# Shaping a minibinder against a glucose transporter IIA subunit

The target is subunit IIA of a PTS glucose transporter from Erysipelotrichales, or possibly one domain of it. The binding site is a patch of strands bordered by loops and short helices, with both hydrophobic and charged side chains.

Target sequence: MFKFLKNKSKKKILAPSEGYLMDLKSSKDELFSQKTLGDGFYIKMSDDKVYSPINGVVVSVFPTNHAFCIKGHNGEEIMVHIGVDTNLLNNGVIESKFKKGDEISEGDLLAEINLEEFKRLRIDAEVYVFILNNLEIDKDYRNDKSYVYDGDCILEMKE

Starting binder, 63 residues: MSAEEYFLNVLRIELEYRRKKLREKLEAGVSPEEPKTKKFIEFLEVSGRFFEENVEEYERKQQ

The predicted pose of the binder on its target:
Amino acid sequence: MFKFLKNKSKKKILAPSEGYLMDLKSSKDELFSQKTLGDGFYIKMSDDKVYSPINGVVVSVFPTNHAFCIKGHNGEEIMVHIGVDTNLLNNGVIESKFKKGDEISEGDLLAEINLEEFKRLRIDAEVYVFILNNLEIDKDYRNDKSYVYDGDCILEMKE
Amino acid sequence: MSAEEYFLNVLRIELEYRRKKLREKLEAGVSPEEPKTKKFIEFLEVSGRFFEENVEEYERKQQ
């Protein structure tokens, strides 16, 4: 009972993959590193799986499956962006079962990447999470550790 | 602003930025037939159609 009352922040944003957690400023892409799409973080992926960082509804999916917009049930609006230089993607390089309108739970398998195709195309296996709306951060764990696992809490947002 | 409006604004910003970068590259003398540049042009055409389709769908929902 007491623990639940202390845990009132509900807008968690989880790591979508295993790997090295990076500050957006480190991105080679100027649009991302300047936070033009919003504050957030990215991960240098150690695995080929991308999981949903929040509970919500998939609002949009790019045809190549490299970008997803998810509206959280608690008002958070995020973009999950897979890779930089994704202009080189072909059919089947990123696979996802999710489409516009689908419900999604945190930890659901959002997408799988073909790491050999990413290597062949010289696309770094990175996943970005951008906070699209102007929510304030309540708790910030981005500096707590450099290596993360999918499902680790990275940010908690204010209402 | 609705979730769709935020998403469309982000798409618009990204598309405009990427188109600007392509224009700069071509103005610097890179051939549009250079393999990476050619793929980039194709990507922007696909992205532009995707954006327009989402705008049209959004506008229909508002009527």

All structures and binding effects described here are computed, and none has been measured.

The binder meets the site with two helices. Helix 1 runs from the target's K71, across M79 and L37, to D29 and E30, while helix 2 lies along the target's F62, P63 and N87. Each variant is made from the incumbent, the best design so far, and compared with it. Substitutions always refer to the binder.

## The margins of the interface

E45K is predicted to be tolerated. Neither side chain makes a lasting contact from this helix 2 position, which probably explains why reversing the charge matters so little. The starting design remains the incumbent.

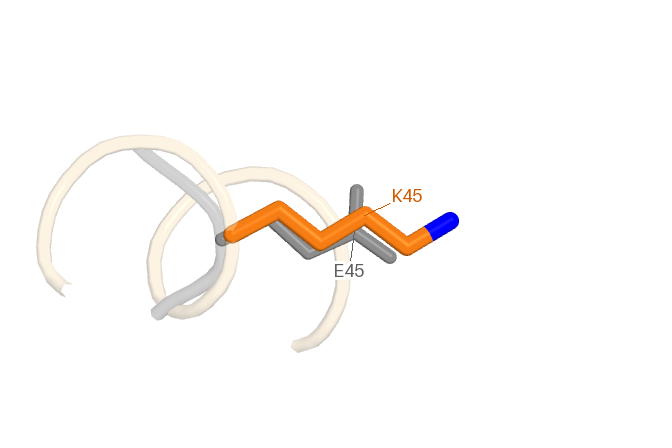
E45K, with no target residue near enough to draw; close-ups show the old side chain in gray, the new in orange and any target residues in blue. Dashes in these pictures mark polar contacts in a single prediction; a bond that most other predictions lack is treated as absent in the text.

E4L is also computed to be neutral, and is not kept. Near the start of helix 1, it trades a salt bridge with the target's K100 for a nonpolar contact with the target's V59. The two may be of similar, modest value.

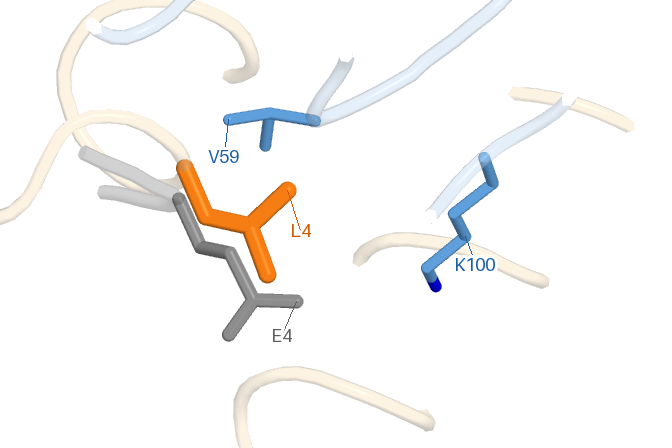
E4L beside the target's V59 and K100.

## The contact faces of the two helices

Y17N with F50Q is predicted to be severely damaging. In the incumbent, Y17 hydrogen bonds to the target's E30 and leans on L31, while F50 covers the target's V61, F62 and P63. The variant cannot be placed reliably on the target. Both substitutions replace a broad ring with a smaller amide, so either could be responsible.

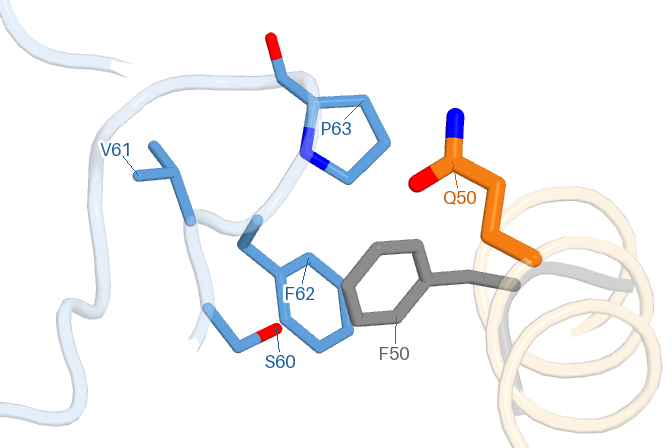
F50Q, with the variant laid onto the earlier design's pose, near the target's S60, V61, F62 and P63.

Y6Q with E14P is expected to hurt. Y6 had rested against the target's L132 and N133, and E14 against the target's L31, but the variant's position is uncertain. Proline lacks the backbone NH that a helix needs and may distort helix 1, although losing the tyrosine ring could also contribute.

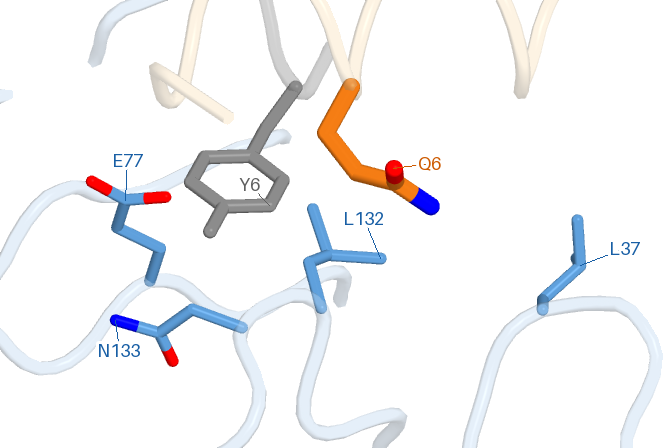
Y6Q among the target's L37, E77, L132 and N133.

F43V with S47I is predicted to leave binding about the same. F43 had touched the target's F62, H66 and N87, and S47 the target's F62. Valine instead meets the target's T86 and L89, and isoleucine also reaches L89. Elsewhere, binder F7 exchanges the target's M79 for F62, and binder V46 gains the target's P63. The new contacts apparently offset the old, and the incumbent stays.

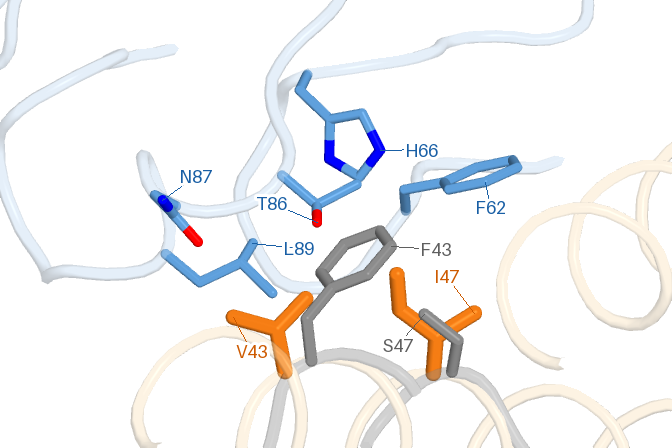
F43V and S47I near the target's F62, H66, T86, N87 and L89.

V10W is predicted to be advantageous. Valine in helix 1 already touches the target's L37, M79 and L132. Tryptophan keeps these and extends to the target's H81, while binder I13 gains contact with L37. The large indole probably fills a hydrophobic space that valine only partly occupies. This variant becomes the incumbent.

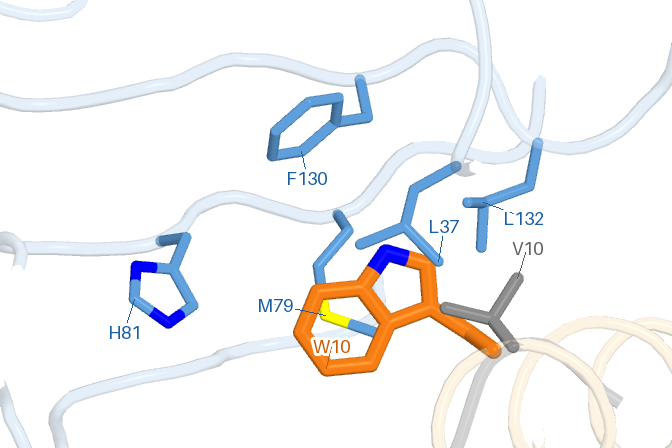
V10W among the target's L37, M79, H81, F130 and L132.

L11W with K39M is computed to be strongly unfavorable. L11 had lain against the target's F62, whereas K39 only grazed the target's N87, L88 and N90. No dependable binding arrangement emerges. A second tryptophan directly beside W10 may be too bulky, but its effect cannot be separated from that of the methionine.

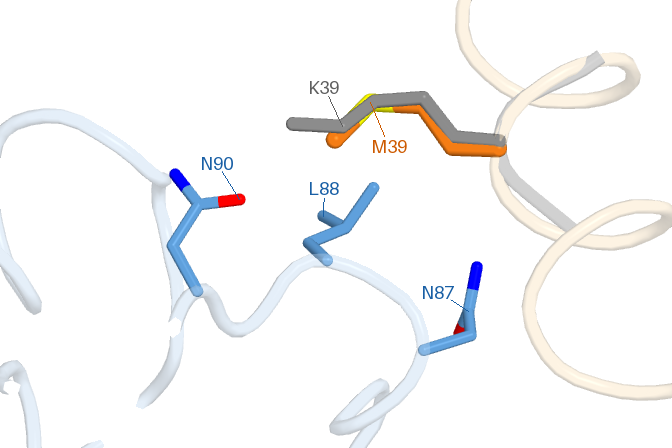
K39M, with the variant superimposed on the earlier design's pose, beside the target's N87, L88 and N90.

Y17N with F40E is expected to hurt greatly, and the model no longer settles on a position for the binder. The pair removes the tyrosine that engaged the target's E30 and L31, and puts a charge where F40 met the target's N87. Both variants containing Y17N fare badly, which suggests that the tyrosine matters, though neither isolates it.

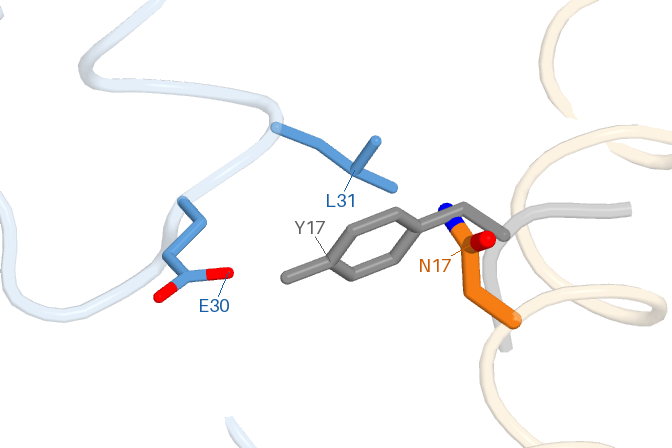
Y17N next to the target's E30 and L31.

R18D alone is predicted to be highly damaging. R18 forms a salt bridge with the target's D29, and with aspartate there the binding geometry becomes uncertain. A likely reason is that attraction turns into repulsion at an acidic edge formed by the target's D29 and E30.

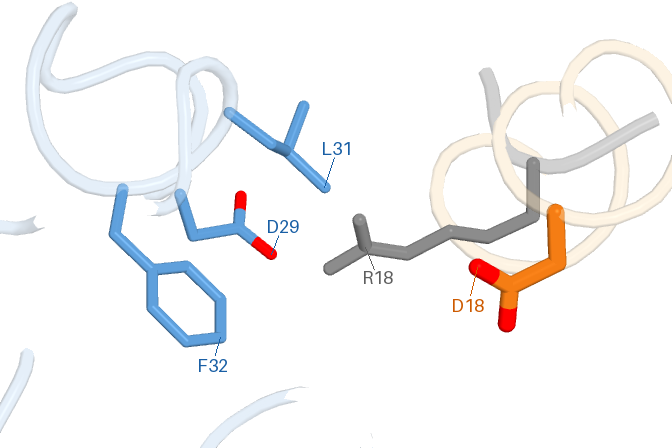
R18D near the target's D29, L31 and F32.

A3N is computed to make little difference and is not carried forward. Alanine touches the target's V59, K71 and E77, and asparagine retains the latter two. Farther along the helix, binder E14 gains a hydrogen bond to the target's H81. This end of helix 1 seems to have room for a small polar group.

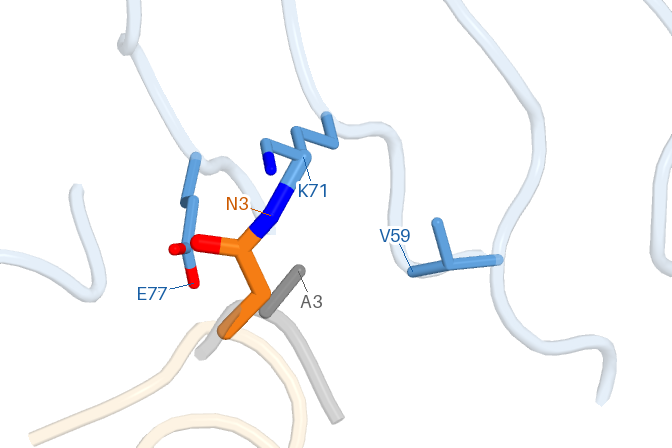
A3N beside the target's V59, K71 and E77.

F43Y with F51L is predicted to be tolerated, leaving the incumbent in place. Tyrosine keeps the contact with the target's N87 but loses that with H66. Position 51 has no persistent target contact with either side chain, so the interface changes little.

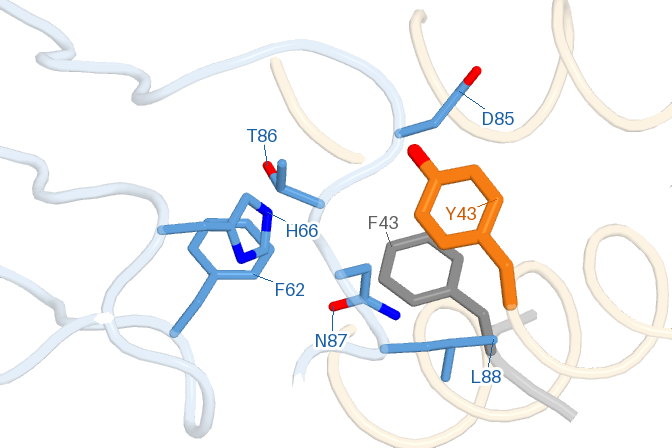
F43Y near the target's F62, H66, T86 and N87.

For A3E with F50V, the computed effect is very unfavorable, and the complex cannot be modelled with confidence. Glutamate brings a charge near the target's K71 and E77, while valine shortens the side chain that covered the target's F62 and P63. This is another steep loss accompanying removal of F50, but the glutamate may share the blame.

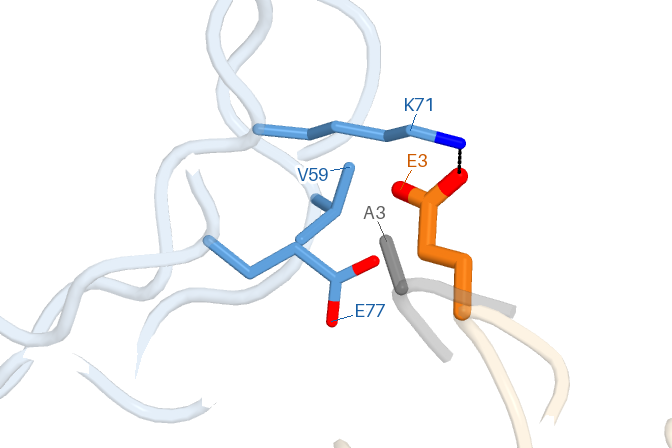
A3E alongside the target's V59, K71 and E77.

## Helix 1 over the strands, and its neighbors in helix 2

F7H is expected to hurt. Phenylalanine sits against the target's S60, C69 and M79. Histidine stays near the first two and adds a hydrogen bond to S60, but loses M79. The new bond apparently does not make up for placing a more polar ring on this largely nonpolar patch.

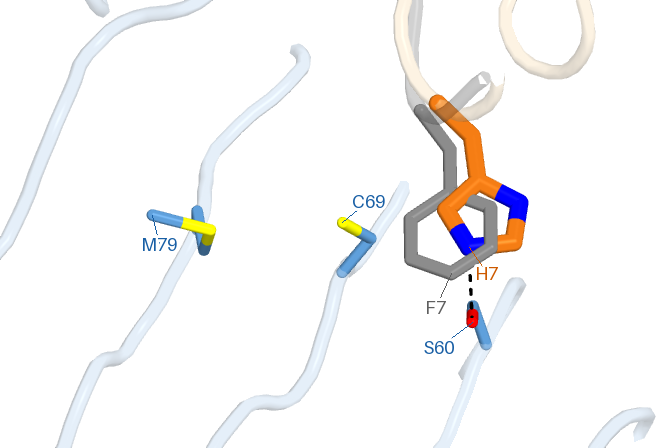
F7H with the target's S60, C69 and M79.

E14Y is predicted to be highly advantageous. Glutamate had only rested against the target's L31. Tyrosine contacts the target's F32 and H81 and hydrogen bonds to H81. An aromatic ring probably suits these neighbors better than a carboxylate, which is costly to shield from water. The incumbent now carries both W10 and Y14.

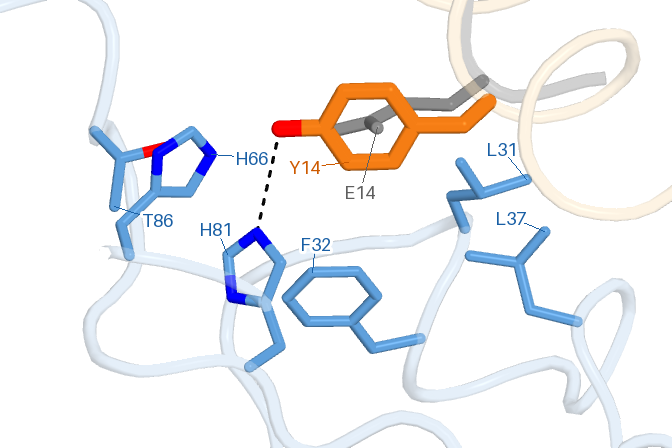
E14Y among the target's L31, F32, L37, H66, H81 and T86.

F7Y is computed to be unfavorable. Tyrosine preserves the contacts with the target's S60, C69 and M79 and adds a hydrogen bond to S60, so the contacts alone do not explain the loss. As with histidine, burying a polar group here may cost more than the bond returns.

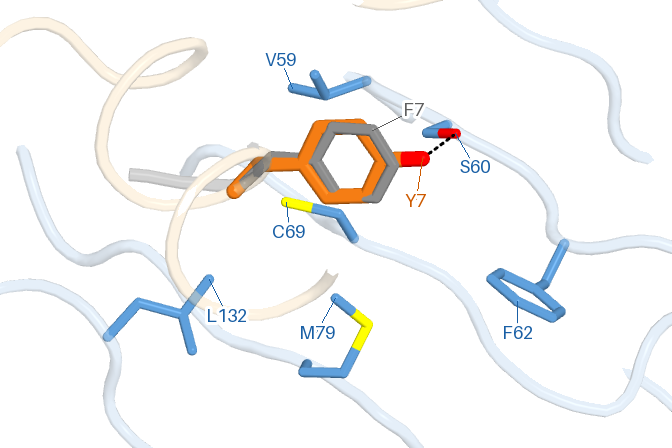
F7Y near the target's V59, S60, F62, C69, M79 and L132.

K36Q with F43H has no appreciable predicted effect and is not retained. Lysine only brushes the target's L88, and glutamine brushes N87 as well. Histidine keeps the target's N87 but lets go of H66. Binder Y14 loses its contact with the target's F32 and its hydrogen bond to H81, and binder K39 loses a hydrogen bond to the target's N90. These particular interactions may therefore be dispensable.

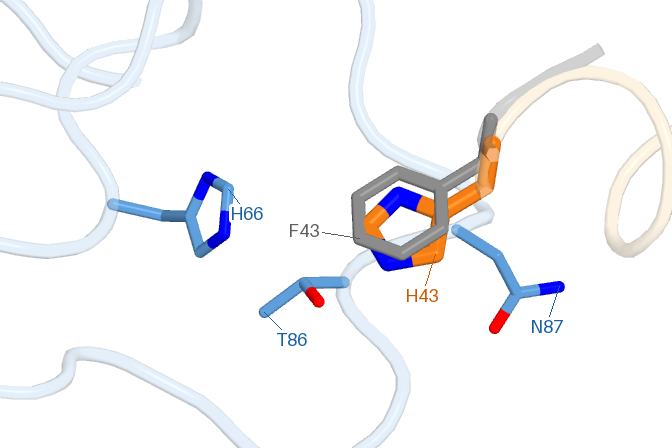
F43H beside the target's H66, T86 and N87.

F7I with F43Y is predicted to be damaging. Isoleucine keeps the target's C69 and reaches V59, but gives up S60 and M79. Tyrosine retains the target's H66 and N87 and adds a hydrogen bond to H66, while binder Y6 loses the target's E77. Because F43Y was tolerated in an earlier pairing, F7I is the likelier cause. Position 7 seems to need a flat ring as well as hydrophobicity.

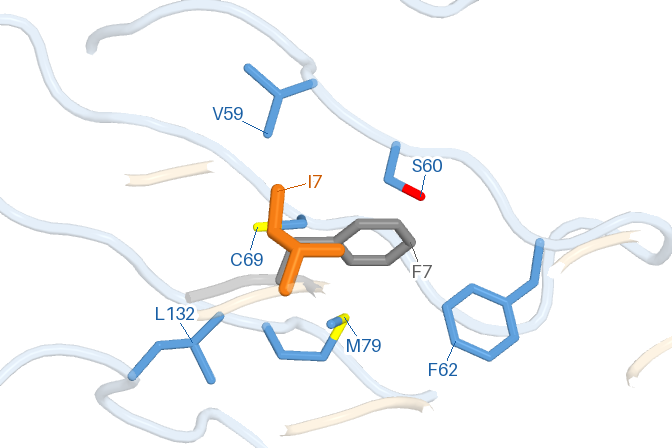
F7I near the target's V59, S60, F62, C69, M79 and L132.

L11F with S47Q is expected to help. Phenylalanine, like leucine, lies against the target's F62, which binder F7 now reaches too. Glutamine lightly touches the target's F62, P63 and H66, where serine had no steady contact in the incumbent. Meanwhile, binder Y6 loses the target's E77, F50 loses the target's V61, and Y14 loses its hydrogen bond to the target's H81. Closer aromatic packing around F62 may outweigh these losses, but neither substitution can be credited alone. Both pass into the new incumbent.

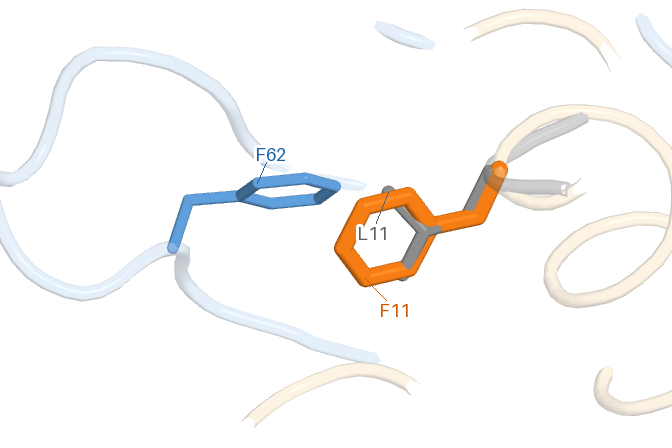
L11F against the target's F62.

## The end of helix 2

K61E is computed to be neutral and is not adopted. Lysine sits near the like charge of the target's K100, while glutamate makes no lasting contact. Any repulsion relieved is probably weak so close to the binder's terminus.

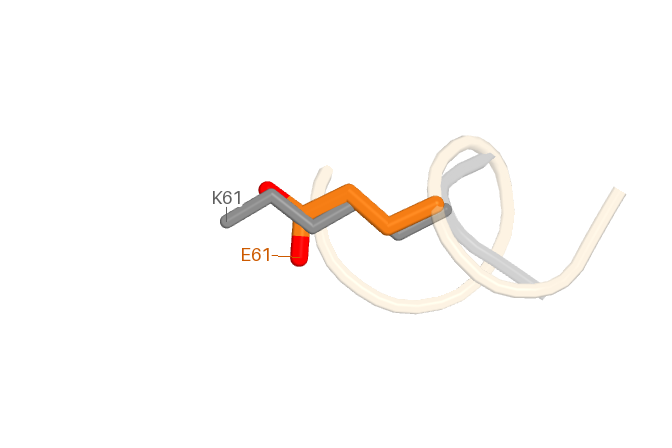
K61E, with no target residue close enough to be shown.

## The complete interface

The best design carries V10W, L11F, E14Y and S47Q. It is predicted to bind far better than the starting design, with a confidently modelled interface.

Final sequence: MSAEEYFLNWFRIYLEYRRKKLREKLEAGVSPEEPKTKKFIEFLEVQGRFFEENVEEYERKQQ

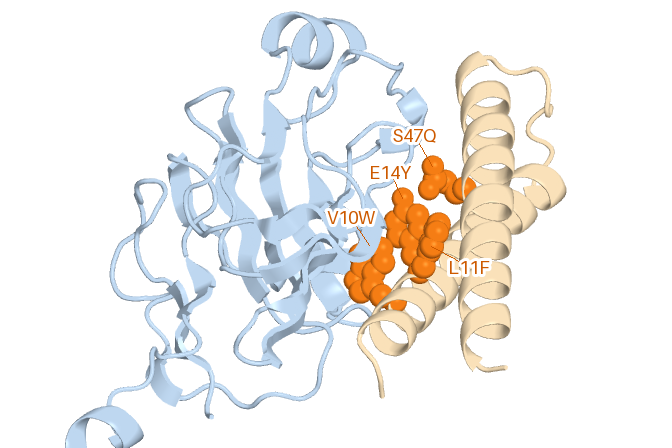
The whole final complex, with the target in pale blue, the binder in pale orange and side chains that differ from the start as orange spheres.

The predictions favor an aromatic face on helix 1. Binder W10 covers the target's L37, M79, F130 and L132 and hydrogen bonds to the L37 backbone. Position 14 favors tyrosine, which ends up against the target's F32 and L37. Position 7 does best with phenylalanine over the target's C69 and M79. Binder F11, introduced together with Q47, joins F7 and F50 around the target's F62.

At the acidic edge, the predictions favor a positive side chain at binder position 18, facing the target's D29, while binder K21 and Y17 engage the target's E30. The rings of Y17 and F50 appear worth keeping, although that evidence comes only from paired substitutions. Binder positions 4, 43, 45 and 61 are more permissive, and position 3 accepts asparagine.

The clearest things to avoid are an acid at position 18 and a polar ring at position 7, even one that gains a hydrogen bond. Proline at 14, tryptophan at 11 and isoleucine at 7 are also suspect, though each was tried only with another change.